Interviewer: The target is a DUF4440 domain-containing protein from Aspergillaceae: MDPAEIKACERKTWDALCKSGSSLIPLLAEDSIMLFPGGMTLSKHSTPSLESVLTSEMFVPWQKYTISEDEVRFLDSQATSALITYRVVAERPGEENPIVFQALCSSTWRKSNQPQRDSGQWEMVSHQQTPI

The starting binder is a nanobody: EVQLVESGGGLVQPGRSLTLSCAASGFTISKYYMGWYRQAPGKQRELVAAISGDLKLYIDSVRGRFTISRDNAKNSIYLQMNSLRPEDTALYYCARGRYLGFDSSAVKYWGQGTQVTVSS

Predicted starting complex, target first:
């Protein structure tokens, strides 16, 4: 079991969010659920949908981020599901000064359920942020 | 200068409705994310609803009961609050942001607030 693979997957999501909200979408499971600060649950089926929020003008890319204290736990003996927990510090543009966001985060990852050998692609099933 | 003036708060019984209004001046609201936040005693200010373009967002506890709307001609936003509950009691603030911030740290411009009290 290699935790570095899951840590790389998580960094890919933050790298995507530094480009655009739409860049995150290919990394998400079809049944993904996002639990955002303020009591907001977003999914493919929520109103508004997670995709519409990510692609809206309300989404502003992060300028930079730092992940620390990242720990991975594989949830099964075949390493097809994993939990990652970590701390993030991220910045995005404000009206006068950059806005700094700090949170404790968790994400759940699942291997793709494709029948072929190249089905080892990980997809994010859930993500939760607790601001600090 | 940027100004946000909230109105429409009051004392109401549970299950009743209120409409909050926020008149903005010094900027054009259609160019910004606009939102309603609330602060109950002893709690942090929390997002309630936000609007940008055609997109409307609500926290889970108010979804289906509250409706945010915007009137660009009057440079104003509104919050229709239906089926009010005692836990909706709070000071309600109108806010301008550049983008969706899930907590209040992303907001620079606030109104003075309007009190909503829901009690029997």

Where do they meet?

Designer: Numbering sequentially along each chain, the nanobody's CDR2 covers the target's nonpolar Met40, Pro48, Val53 and Met58, while CDR3 reaches the target's Phe36, Arg92, Ile99, Glu95 and Glu96. All structures and effects here are model predictions, untested by experiment.

Interviewer: What do K56L, L57F and S105T do?

Designer: In CDR2, Lys56 grazes target Pro48, and Leu57 rests on target Met40, Pro48 and Met58. CDR3's Ser105 brushes target Ile99. The predicted effect is positive, making this the baseline. Phe57 covers target Met40, Pro48 and Val53, while Leu56 stays peripheral and Thr105 has no lasting contact. A ring may suit that nonpolar patch, but no swap is isolated.

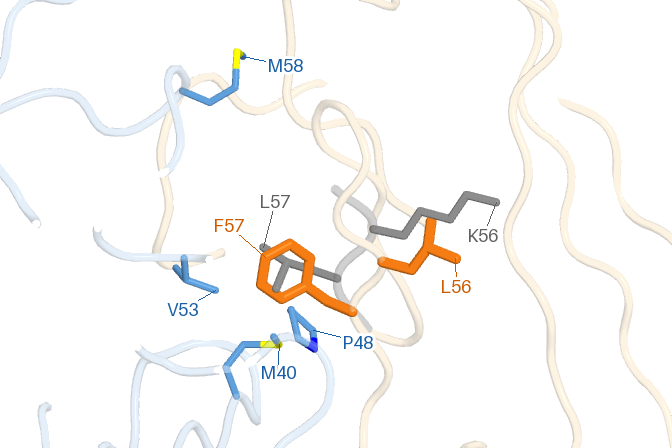
L57F and K56L near target Met40, Pro48, Val53 and Met58, with old side chains gray, new ones orange and target residues blue. The close-ups each come from a single predicted structure, whose polar contacts are dashed; the description keeps to bonds found in a majority of the models.

Interviewer: How about L55Y, F57H and Y99R?

Designer: CDR2's Leu55 touches target Ser52 and Val53, and Phe57 covers the patch around target Met40. CDR3's Tyr99 lies against target Val60, Arg92, Pro93 and Ile99, hydrogen-bonding to Pro93's backbone. This candidate is a large predicted loss, with no reliable placement. Arginine near target Arg92 could be repelled, and histidine is more polar than phenylalanine.

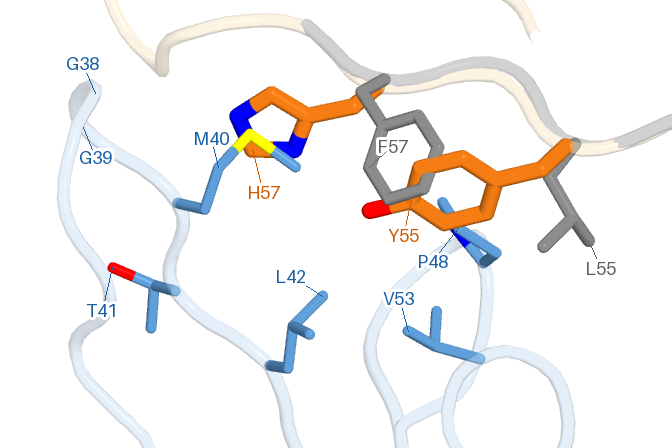
L55Y and F57H overlaid on the baseline pose, near target Met40, Pro48 and Val53.

Interviewer: And Y99I, D103S and Y109F?

Designer: All sit in CDR3, where Tyr99 meets the patch around target Arg92, Asp103 touches target Pro131, and Tyr109 skims target Glu95. Together the swaps are predicted to diminish binding. The pose is uncertain, though isoleucine lacks tyrosine's ring and hydroxyl, which may matter.

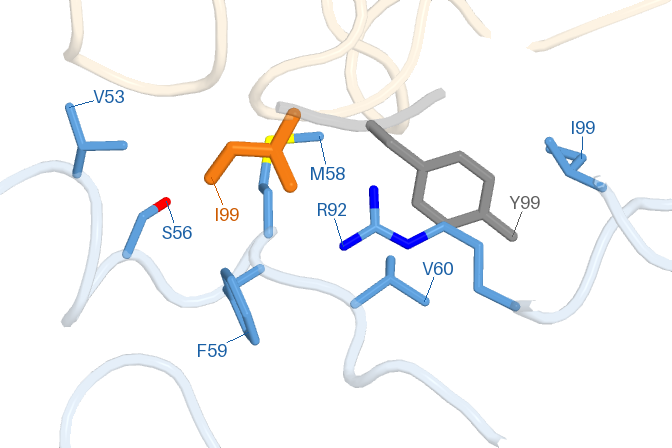
Y99I amid target Met58, Val60, Arg92 and Ile99.

Interviewer: What about Y32F with F57H?

Designer: CDR1's Tyr32 lightly touches target Met58 and Glu95, and Phe57 covers the patch around target Met40. The pair is predicted to be deleterious, and its contacts are unresolved. Another loss with His57 suggests polarity fits poorly there, although each candidate carries other swaps.

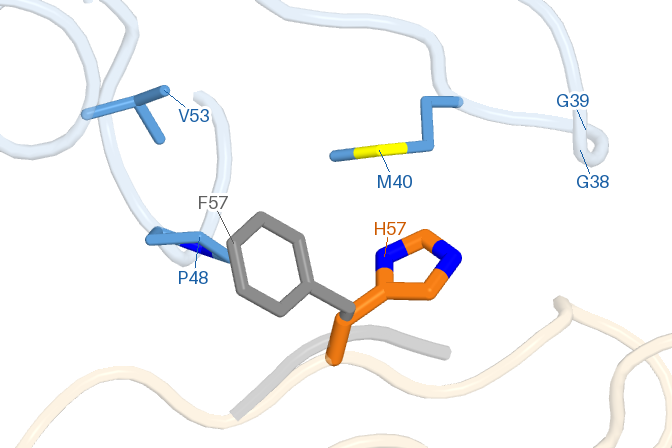
F57H beside target Met40, Pro48 and Val53.

Interviewer: What happens with L56I, Y99V and F102L?

Designer: Leu56 grazes target Thr47 and Pro48, Tyr99 bonds to target Pro93, and CDR3's Phe102 leans on target Met40. The predicted effect is negative. No dependable pose emerges, but replacing two rings with smaller side chains plausibly buries less surface.

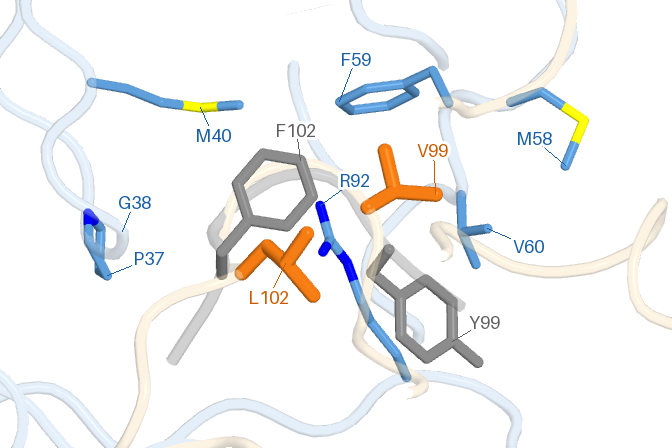
Y99V and F102L near target Pro37, Met40, Val60 and Arg92.

Interviewer: And R98F plus F102V?

Designer: CDR3's Arg98 hydrogen-bonds to the backbone of target Pro93 and Gly94, while Phe102 contacts target Met40. A large loss is predicted, without a trustworthy structure. Phenylalanine's side chain cannot donate those bonds, and valine has little reach, so either could contribute.

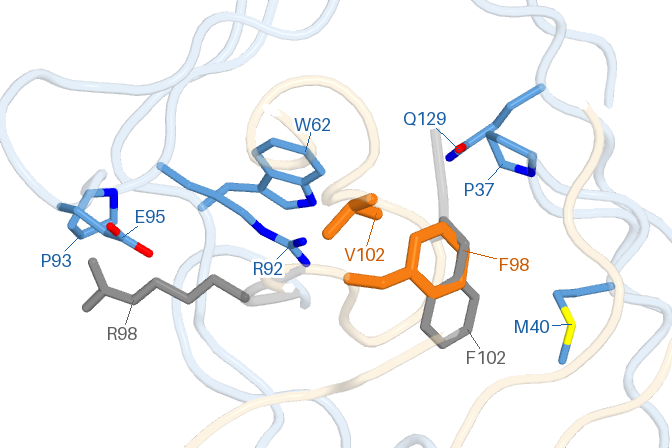
F102V and R98F overlaid on the baseline pose, near target Met40, Arg92 and Pro93.

Interviewer: How do Y99G and K108I fare?

Designer: Tyr99 spans target Val60, Arg92, Pro93 and Ile99, and CDR3's Lys108 forms a salt bridge with target Glu96. Predicted binding diminishes sharply. The new arrangement is unclear, but glycine removes the side chain and may loosen the loop, while isoleucine cannot pair with a charge.

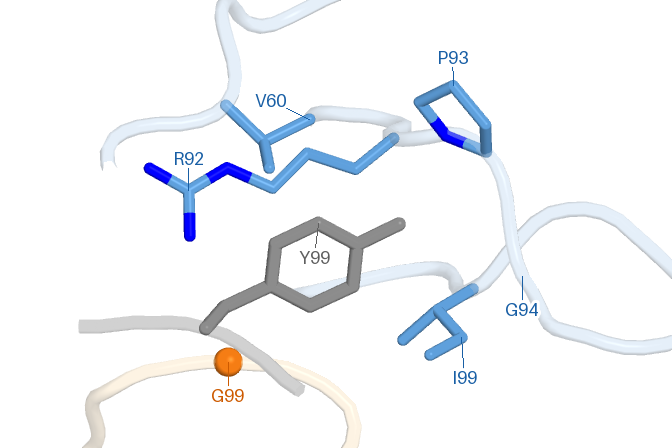
Y99G overlaid on the baseline pose, by target Val60, Arg92, Pro93 and Ile99.

Interviewer: What about Y33M with Y99V?

Designer: CDR1's Tyr33 rests against target Met58, and Tyr99 against the patch around target Arg92. This is a predicted loss, with no settled pose. Another setback involving Tyr99 suggests its ring is useful, without proving it.

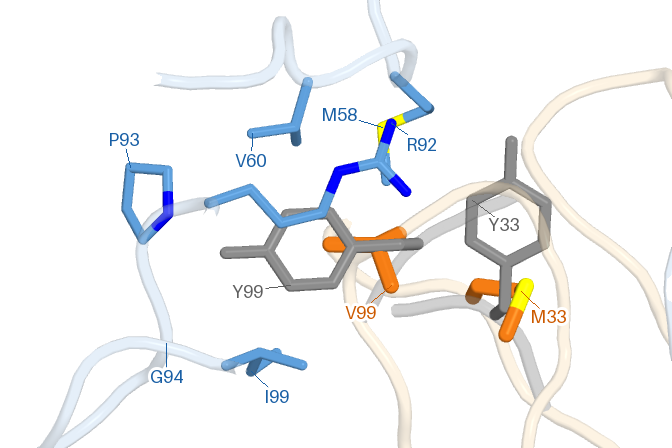
Y99V and Y33M near target Met58, Val60, Arg92 and Ile99.

Interviewer: And Y33M alone?

Designer: Tyr33's partner is target Met58. On this baseline, the swap is predicted to be strongly deleterious. With no reliable placement, contacts cannot explain why it costs more alone than alongside Y99V.

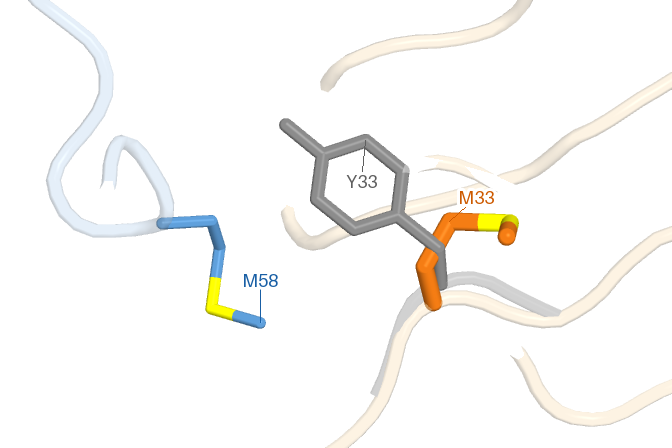
Y33M overlaid on the baseline pose, beside target Met58.

Interviewer: What does F57I do?

Designer: Phe57 lies across target Met40, Pro48 and Val53. Here the predicted effect is negative, and the geometry is uncertain. Isoleucine is also nonpolar, so shape or reach may matter in this background.

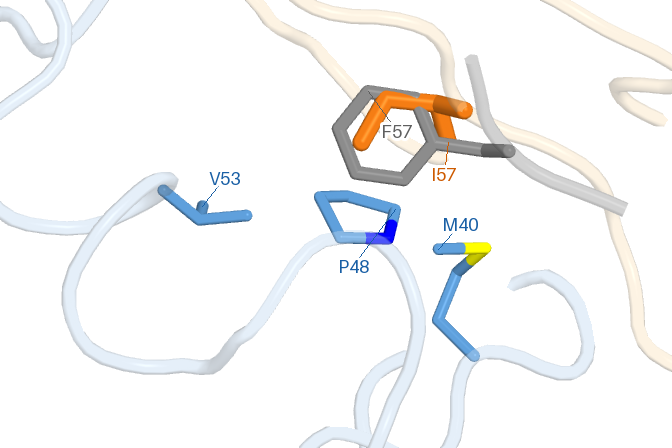
F57I against target Met40, Pro48 and Val53.

Interviewer: How about Y109H?

Designer: Tyr109 only skims target Glu95. The swap is predicted to be neutral, so the baseline stays. His109 makes no lasting contact, and the salt bridge from binder Lys108 to target Glu96 disappears, while binder Asp103 gains target Pro37. This edge of the interface seems tolerant.

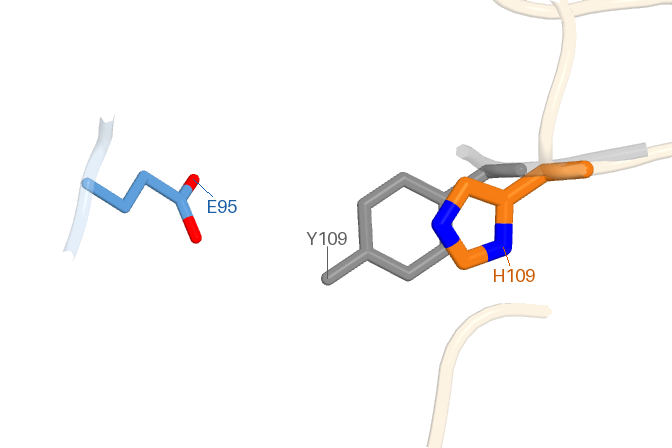
Y109H near target Glu95.

Interviewer: How does R96K with Y99E fare?

Designer: CDR3's Arg96 forms a salt bridge with target Glu95, and Tyr99 lies on the patch around target Arg92. The predicted loss is large, leaving no credible pose. Lysine keeps the charge but changes the geometry, and glutamate may fit poorly beside target Val60 and Ile99.

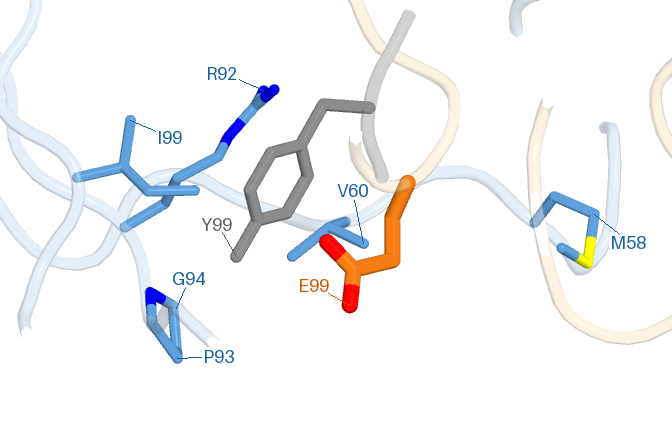
Y99E near target Val60, Arg92, Pro93 and Ile99.

Interviewer: And Y33Q, F57I and K108A together?

Designer: Tyr33 touches target Met58, Phe57 covers the patch around target Met40, and Lys108 pairs with target Glu96. Predicted binding is about unchanged, so the baseline still carries only K56L, L57F and S105T. Gln33 and Ala108 have no steady partners, while Ile57 retains target Met40 and Pro48. Binder Leu100 gains packing and a backbone hydrogen bond with target Met58, which might offset the cost F57I shows alone.

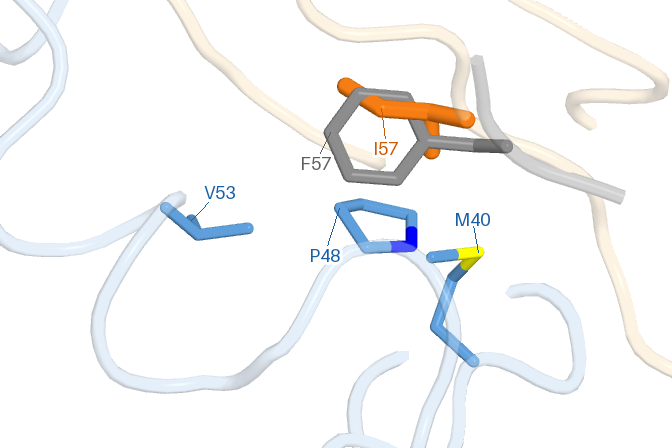
F57I beside target Met40, Pro48 and Val53.

Interviewer: What about S52A?

Designer: The binder's Ser52, in CDR2, just brushes target Met58. The swap is predicted to boost binding and joins the baseline. Ala52 now sits against that methionine, probably because dropping the hydroxyl suits a nonpolar neighbor.

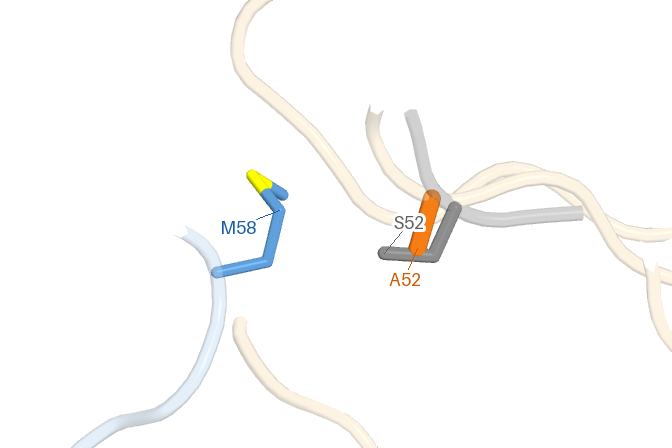
S52A beside target Met58.

Interviewer: What do I29V and Y33M do?

Designer: CDR1's Ile29 has no lasting partner on the target, and Tyr33 now only grazes target Met58. The pair brings a predicted gain and becomes the baseline. Val29 still has no partner, and Met33 also only grazes target Met58. Binder Tyr99 trades packing on target Arg92 for Met58 and bonds to target Val53's backbone. Since Y33M alone loses heavily, Ala52 or Val29 may change what position 33 tolerates, though the contacts do not show how.

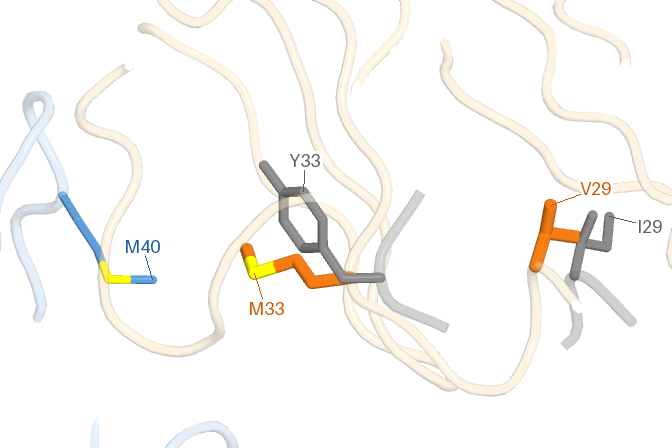
Y33M and I29V, with target Met40.

Interviewer: Which design is best overall?

Designer: That one, carrying I29V, Y33M, S52A, K56L, L57F and S105T, with a confidently modelled interface and a large predicted gain over the start: EVQLVESGGGLVQPGRSLTLSCAASGFTVSKYMMGWYRQAPGKQRELVAAIAGDLLFYIDSVRGRFTISRDNAKNSIYLQMNSLRPEDTALYYCARGRYLGFDSTAVKYWGQGTQVTVSS

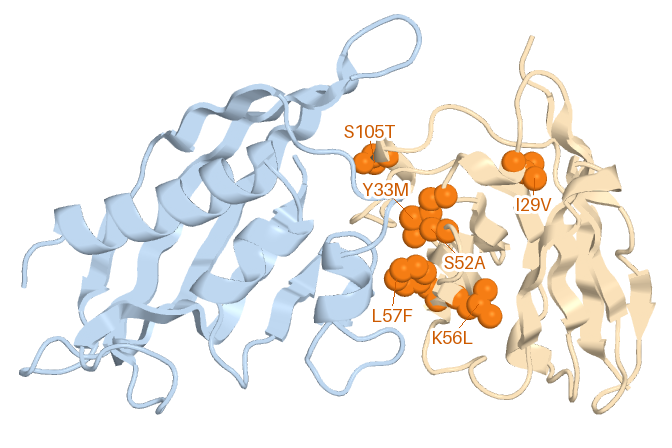
The final complex, with the target pale blue, the binder pale orange and changed side chains as orange spheres.

Interviewer: What does this target want from a binder?

Designer: The predictions favor a nonpolar CDR2, with small Ala52 against target Met58, and Leu55 and aromatic Phe57 over target Pro48 and Val53. In CDR3, they favor Tyr99 and Leu100 against target Val53 and Phe59, Phe102 on target Met40, and positively charged Arg96 paired with target Glu95. They disfavor smaller or charged residues at binder position 99, smaller ones at 102 and histidine at 57, though that evidence comes from combined swaps. Positions 108 and 109 look more forgiving, while 33 depends on the surrounding sequence.